The binder covers a strand of the target, the loop that follows it and parts of nearby helices. The target is an endonuclease/exonuclease/phosphatase domain-containing protein from Ancylostoma, possibly just one domain of it, and the binder is a nanobody. All structures and outcomes here are model predictions, and experiments might show otherwise.

Target sequence: MMTICTFNARTLASEASIEDLMVQARKIRYDVIGLTETRRHRPLNATFDTGEELFLGTCDSRGVGGVGVLVNTNLAMNIDSFEQLTTRIGRLRLRRCGSMLFLTVFVA

Starting nanobody: QVQLQESGGGLVQTGGSLRLSCKASGRTSSISHMAWSRQAPGKQREFVASINRRNGRPYYSGSVKGRFTVSRDNAKETVYLQMNDLKPEDSAVYYCAATDRRIVYNDTDSYDYWGRGTQVTVSS

Here is the predicted structure of the unmutated complex.
């Protein structure tokens, strides 16, 4: 069973806000957290020493929106790709072991 | 302090393969990630690939994805860069880098320790 949560980040534009996200995420059980209102003007891919992976897309020109995903360590090796489809919609693709199939998670 | 020593560079023909090694020494237990970057003459240093030392998770720049493979051997405190299908555009000095940071962005600014580099030259 996969646990998917959503979280309105209000902003993930700074390293301090990213650290705060991780503090909160580690208090709950999750496999994937969908992130909204990340409000970054440049995309960001980050990895943590503990193995979590964070993918952040961009907001629009007015600083509105932005989506991303945080993937827990147990699924990091299954990540195929993250793609921002719009400033409000992201797509995470995960490979399934022993199969050509992908599991697709949409964030909105 | 961490010291990094690259090896395995050289001259190779287009389409060929080359394997680089980077051995870490010193205070290596704190290293969270190791990476490869490269710099051609007159160009800025470019991130190539990285690897999480704890779980082996690799990351690649778009220009090398599918052709290069980063790997690790923690017992030897060594990371490798296997470069296949080499092109003249891959010619550069390749640098090994390391960081003990908990959060690592896939760029060169995340890395604090750097090797002296090894030259890779791909002939046409």
């Amino acid at each position: 069973m996969m646990t998917i949560c959503t979280f309105n980040a209000r902003t993930l534009a700074s390293e301090a806000s990213i650290e705060d996200l991780m503090v909160q995420a580690r208090k709950i059980r999750y496999d994937v957290i969908g992130l909204t209102e990340t409000r970054r003007h440049r995309p960001l891919n980050a990895t943590f020493d503990t193995g979590e992976e964070l993918f952040l897309g961009t907001c629009d020109s007015r600083g509105v929106g932005g989506v991303g995903v945080l993937v827990n360590t147990n699924l990091a090796m299954n990540i195929d790709s993250f793609e921002q489809l719009t400033t409000r919609i992201g797509r995470l693709r995960l490979r399934r072991c022993g199969s050509m199939l992908f599991l697709t998670v949409f964030v909105a | 302090q961490v010291q990094l020593q690259e090896s395995g560079g050289g001259l190779v023909q287009t389409g060929g393969s080359l394997r680089l090694s980077c051995k870490a020494s010193g205070r290596t237990s704190s290293i969270s990630h190791m990476a490869w970057s490269r710099q051609a003459p007159g160009k800025q240093r470019e991130f190539v690939a990285s690897i999480n030392r704890r779980n082996g998770r690799p990351y690649y720049s778009g220009s090398v994805k599918g052709r290069f493979t980063v790997s690790r051997d923690n017992a030897k405190e060594t990371v490798y860069l296997q470069m296949n299908d080499l092109k003249p555009e891959d010619s550069a000095v390749y640098y090994c880098a390391a960081t003990d940071r908990r959060i690592v962005y896939n760029d060169t600014d995340s890395y604090d320790y750097w090797g002296r580099g090894t030259q890779v030259t791909v002939s046409s």

Residues are numbered sequentially along each chain, without an antibody numbering scheme. Each edit is made to the nanobody, usually touching the target through its CDR loops, and is compared with the best design so far.

## Trial 1: position 33

With lysine in place of His33, the binder is predicted to bind less strongly. This CDR1 histidine hydrogen-bonds to target Thr47. With lysine, the complex cannot be modelled confidently, so any reason is tentative: a long, charged chain may fit poorly here.

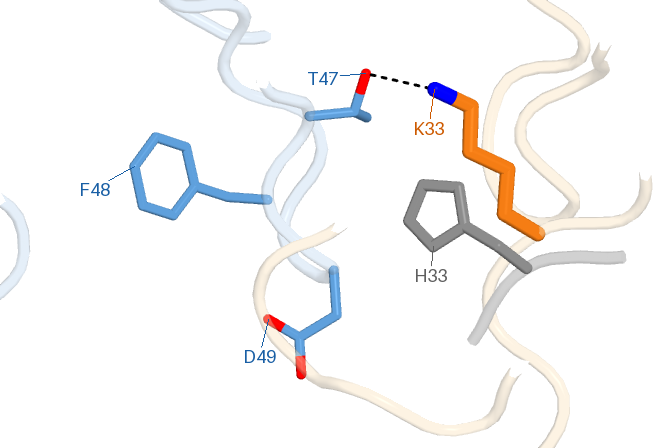
Lysine (orange, new) in place of His33 (gray, old), with target Thr47, Phe48 and Asp49 in blue. Only one of the repeated predictions is pictured each time, with dashes for its possible hydrogen bonds; the text goes by what most predictions agree on, which may be fewer bonds.

## Trial 2: position 101

Serine in place of Arg101 is expected to weaken the complex. The CDR3 arginine only grazes target Asp49, yet without it the binder's placement becomes uncertain. So light a contact hardly explains the loss.

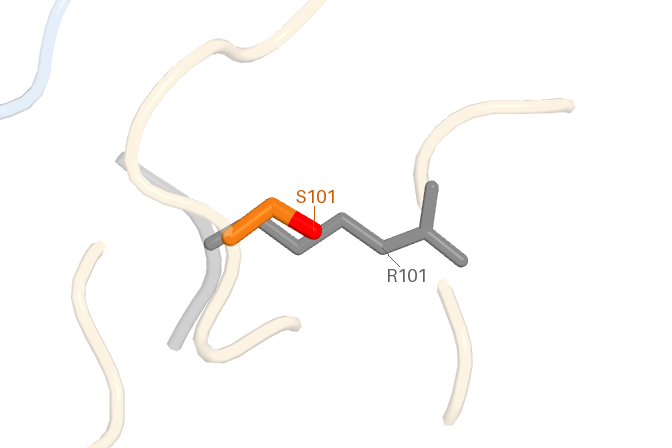
Serine in place of Arg101, with no target residue close enough to draw.

## Trial 3: position 52

Histidine in place of Asn52 appears to boost predicted binding. The CDR2 asparagine hydrogen-bonds to the backbone of target Phe48. Histidine keeps that bond, reaches the backbone of target Asp49 too, and packs against target Gly51, although binder Arg54 leaves target Thr50. A compact, polar ring seems well suited to the backbone of this turn. The edit is carried forward.

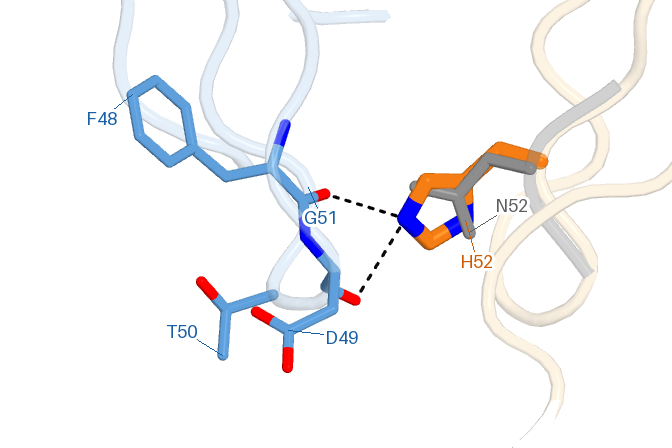
Histidine in place of Asn52, beside target Phe48, Asp49, Thr50 and Gly51.

## Trial 4: position 104

If tryptophan is put in place of Val104, the binder is predicted to bind less strongly. Both residues pair with target Thr47 backbone to backbone, and CDR2 even gains contacts, so the interface does not explain the drop. Valine's preference for an extended, strand-like shape may matter in this part of CDR3.

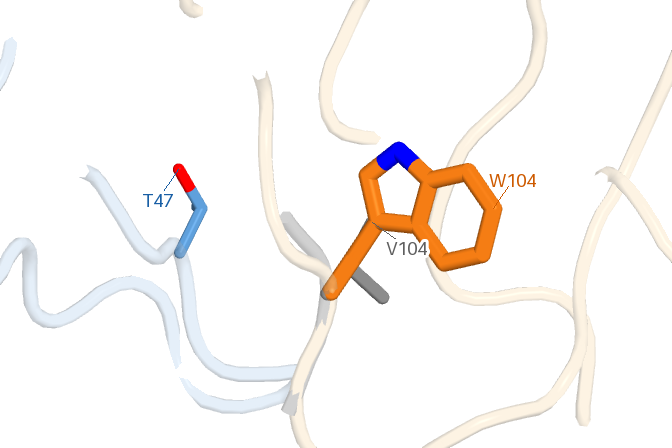
Tryptophan in place of Val104, beside target Thr47.

## Trial 5: position 103

Valine in place of Ile103 is expected to weaken the complex greatly. The CDR3 isoleucine lies against target Phe48, Glu15 and Glu19, spanning strand and helix. Valine is only one carbon smaller, but no reliable binding arrangement emerges. The space probably needs a close hydrophobic fit.

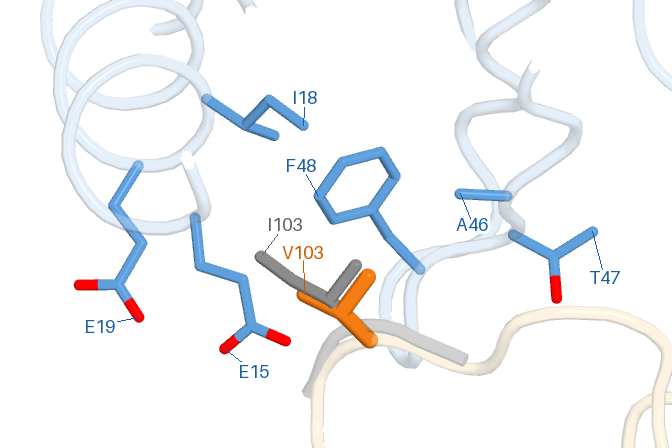
Valine in place of Ile103, with target Glu15, Ile18, Glu19 and Phe48.

## Trial 6: position 32

Threonine in place of Ser32 appears to compromise predicted binding. Both residues rest against target Asp49, so the contacts offer no clear cause. The added methyl group may crowd this part of CDR1.

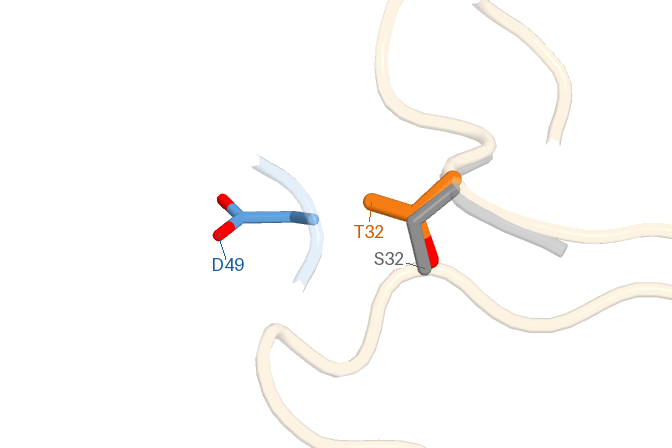
Threonine in place of Ser32, beside target Asp49.

## Trial 7: position 105

With isoleucine in place of Tyr105, the binder is predicted to bind much less strongly. The CDR3 tyrosine covers target Leu44 and Ala46, whereas isoleucine reaches only Leu44. A broad ring probably buries this nonpolar patch better, and a new bond from binder Arg57 to the backbone of target Ala76 does not compensate.

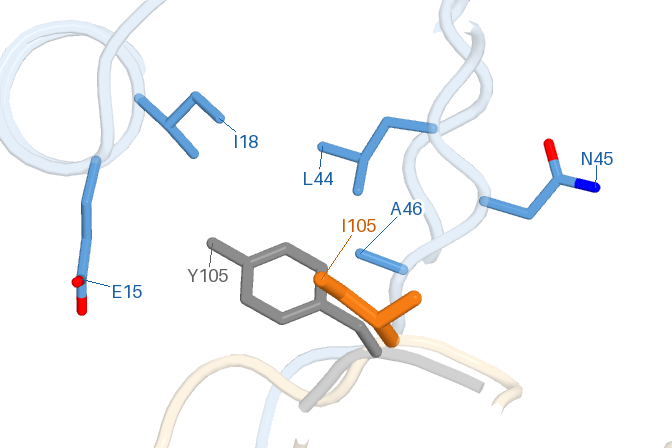
Isoleucine in place of Tyr105, with target Leu44, Asn45 and Ala46.

## Trial 8: position 59

Serine in place of Tyr59 is expected to leave the complex about as strong. The CDR2 tyrosine packs against target Glu53 and hydrogen-bonds to it. Serine makes no lasting contact, while binder Arg57 gains a bond to the backbone of target Ala76. Tyrosine's contribution seems small or easily offset, and it stays.

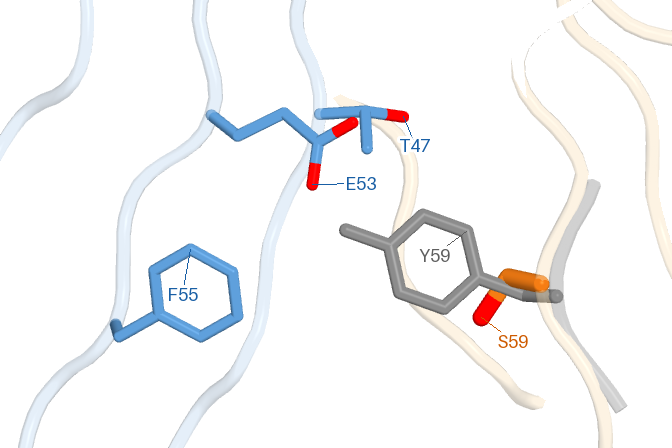
Serine in place of Tyr59, with target Thr47, Glu53 and Phe55.

## Trial 9: position 33

Leucine in place of His33 appears to boost predicted binding. Histidine's hydrogen bond and packing with target Thr47 give way to a faint touch, but CDR2 engages more: binder His52 packs against target Asp49, Arg54 returns to target Thr50, and Asn55 bonds to the backbone of target Gly51. An uncharged, nonpolar residue may let that loop settle in a way neither histidine nor lysine does. The edit is carried forward.

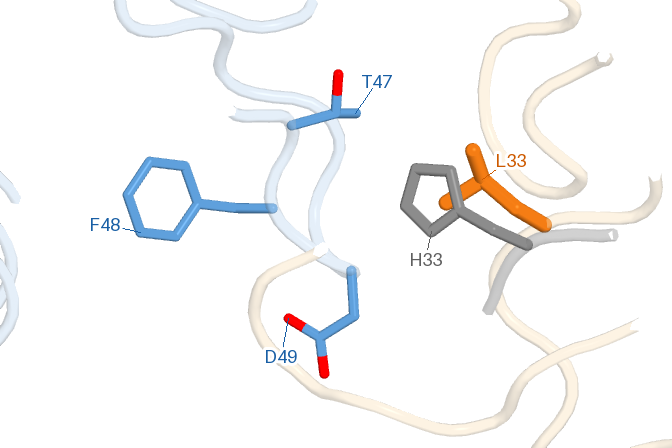
Leucine in place of His33, with target Thr47, Phe48 and Asp49.

## Trial 10: position 102

If valine is put in place of Arg102, the binder is predicted to bind much less strongly. The CDR3 arginine packs against target Asp49 and pairs with its backbone. Valine keeps both contacts and removes a positive charge near target Arg26, which might be expected to help. However, binder His52 loses part of its hold on the turn, and Asn55 its bond to target Thr73. Arginine's attraction to nearby acidic residues may outweigh the repulsion.

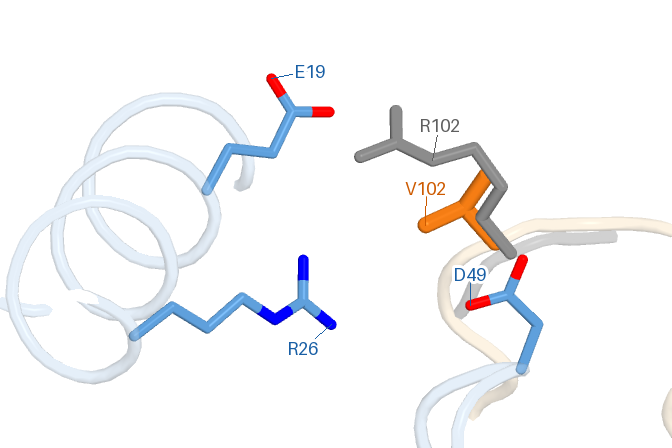
Valine in place of Arg102, with target Glu19, Arg26 and Asp49.

## Trial 11: position 52

Arginine in place of His52 is expected to weaken the complex greatly. Histidine bonds to the backbone of target Phe48 and Asp49 and packs against Asp49 and Gly51. With arginine, the model finds no convincing complex. Despite the acidic surroundings, it is probably too long for a site that accepts asparagine and histidine.

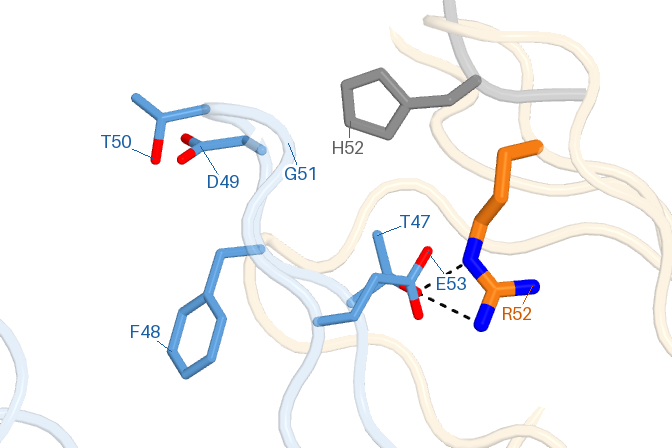
Arginine in place of His52, with target Phe48, Asp49, Gly51 and Glu53.

## Trial 12: position 106

Tryptophan in place of Asn106 appears to be neutral for predicted binding. It still packs against target Asn45, but the backbone pairing with that residue is lost, and CDR2 trades some contacts for others. These changes may roughly cancel. Asparagine stays in this CDR3 position.

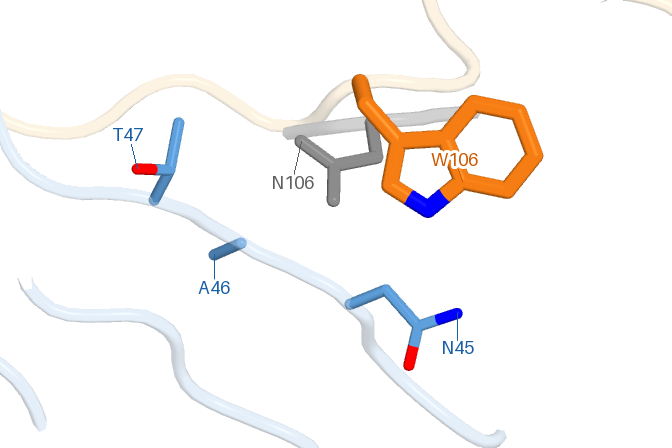
Tryptophan in place of Asn106, with target Asn45, Ala46 and Thr47.

## Trial 13: position 102

With glycine in place of Arg102, the binder is predicted to bind much less strongly. Arginine's packing and backbone bond with target Asp49 give way to a complex too uncertain to interpret. Glycine may loosen CDR3, and like valine it lacks the long, positive side chain this position seems to need.

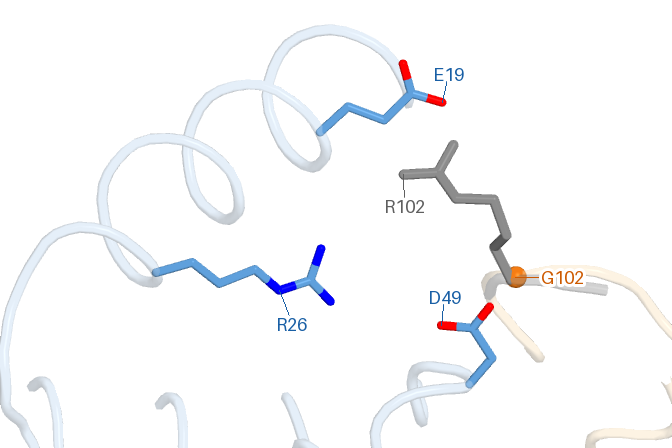
Glycine in place of Arg102, with target Glu19, Arg26 and Asp49.

## Trial 14: position 58

Alanine in place of Pro58 is expected to weaken the complex. Proline sits against target Met77, and alanine keeps no steady contact. Binder His52 also loosens on the turn, while Asn55 changes partners. Proline's ring probably supplies both nonpolar contact and stiffness to CDR2.

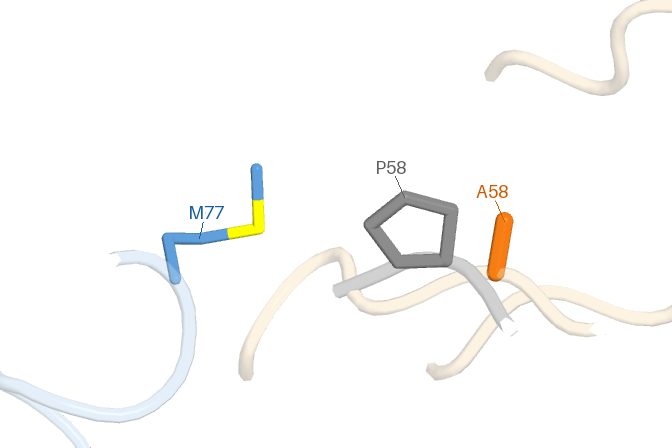
Alanine in place of Pro58, beside target Met77.

## Trial 15: position 32

Glutamine in place of Ser32 appears to compromise predicted binding severely. It still touches target Asp49, but binder His52 loses its bond to that residue's backbone and its packing with target Gly51 as CDR2 contacts rearrange. Together with threonine, this suggests little room for anything larger than serine.

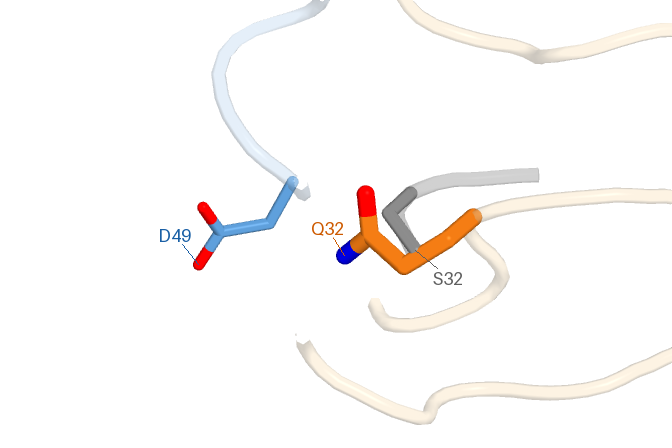
Glutamine in place of Ser32, beside target Asp49.

## Trial 16: position 105

If leucine is put in place of Tyr105, the binder is predicted to bind less strongly. Like isoleucine, it keeps target Leu44 and loses Ala46, again suggesting that the ring's reach matters. The contacts do not clearly explain why leucine costs less than isoleucine.

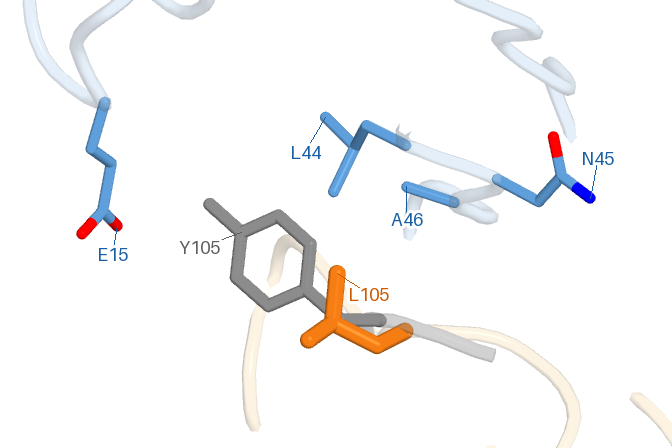
Leucine in place of Tyr105, with target Glu15, Leu44 and Ala46.

## Trial 17: position 59

Lysine in place of Tyr59 is expected to strengthen the complex. Tyrosine's hydrogen bond and packing with target Glu53 become a salt bridge, and lysine also hydrogen-bonds to target Thr47. Binder Leu33 now packs against Thr47, though His52 loses its bond to the backbone of target Asp49. Since serine and tyrosine fare alike, the gain plausibly comes from placing a positive charge beside the glutamate. The edit is carried forward.

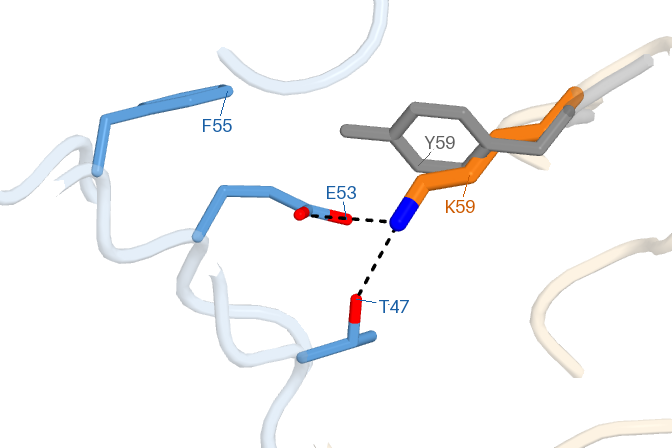
Lysine in place of Tyr59, with target Thr47, Glu53 and Phe55.

## Trial 18: position 103

Tyrosine in place of Ile103 appears to compromise predicted binding severely. Both touch target Phe48, and binder His52 regains a bond, but packing is lost between binder Leu33 and target Thr47, binder Arg102 and target Asp49, and binder Tyr105 and target Glu15. The ring may push its neighbours away, so this site seems to reject both larger and smaller residues.

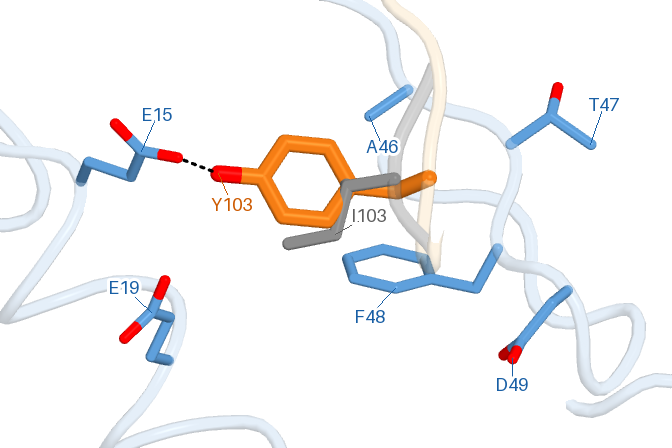
Tyrosine in place of Ile103, with target Glu15, Glu19, Phe48 and Asp49.

## Trial 19: position 104

With serine in place of Val104, the binder is predicted to bind much less strongly. The backbone bond to target Thr47 survives, but binder Asn106 no longer packs against target Asn45. As with tryptophan, keeping the bond is not enough. Valine's branched side chain may hold CDR3 in shape along the strand.

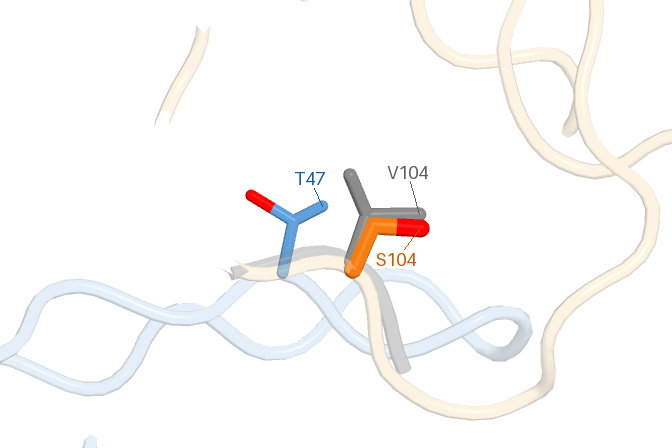
Serine in place of Val104, beside target Thr47.

## The final design

The best design overall comes from trial 17 and carries histidine in place of Asn52, leucine in place of His33 and lysine in place of Tyr59. It is predicted to bind far more strongly than the starting nanobody, and its interface is modelled with confidence.

Final nanobody: QVQLQESGGGLVQTGGSLRLSCKASGRTSSISLMAWSRQAPGKQREFVASIHRRNGRPKYSGSVKGRFTVSRDNAKETVYLQMNDLKPEDSAVYYCAATDRRIVYNDTDSYDYWGRGTQVTVSS

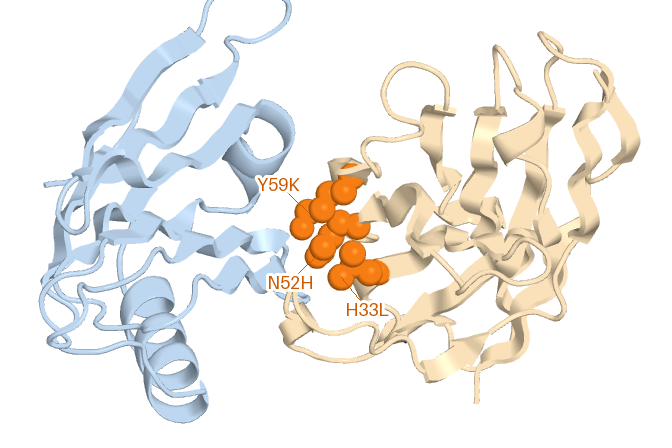
The whole final complex, with the target pale blue, the binder pale orange and side chains that differ from the start as orange spheres.

## What this target wants from a binder

The predictions favor a CDR3 that runs along the target strand, with binder residues 102, 104 and 106 pairing with the backbone of target Asp49, Thr47 and Asn45. They favor arginine at 102, which forms a salt bridge with target Asp49 in the final model, and isoleucine at 103 against target Phe48. Valine is preferred at 104, and tyrosine at 105 over target Leu44 and Ala46. Arg101 is worth keeping despite its light contact, while 106 tolerates tryptophan.

In CDR1, the predictions favor a small serine at 32 and a nonpolar leucine at 33. In CDR2, they favor histidine at 52 against the target's turn, proline at 58 on target Met77, and lysine at 59, which joins binder Arg57 in pairing with target Glu53.

They disfavor extra bulk at 32, resizing 103, swapping the ring at 105 for a branched chain, and replacing Arg102 or Val104 even when the backbone bond survives. Positive charge is favored only where it fits: it helps at 59, but lysine at 33 and arginine at 52 both weaken predicted binding.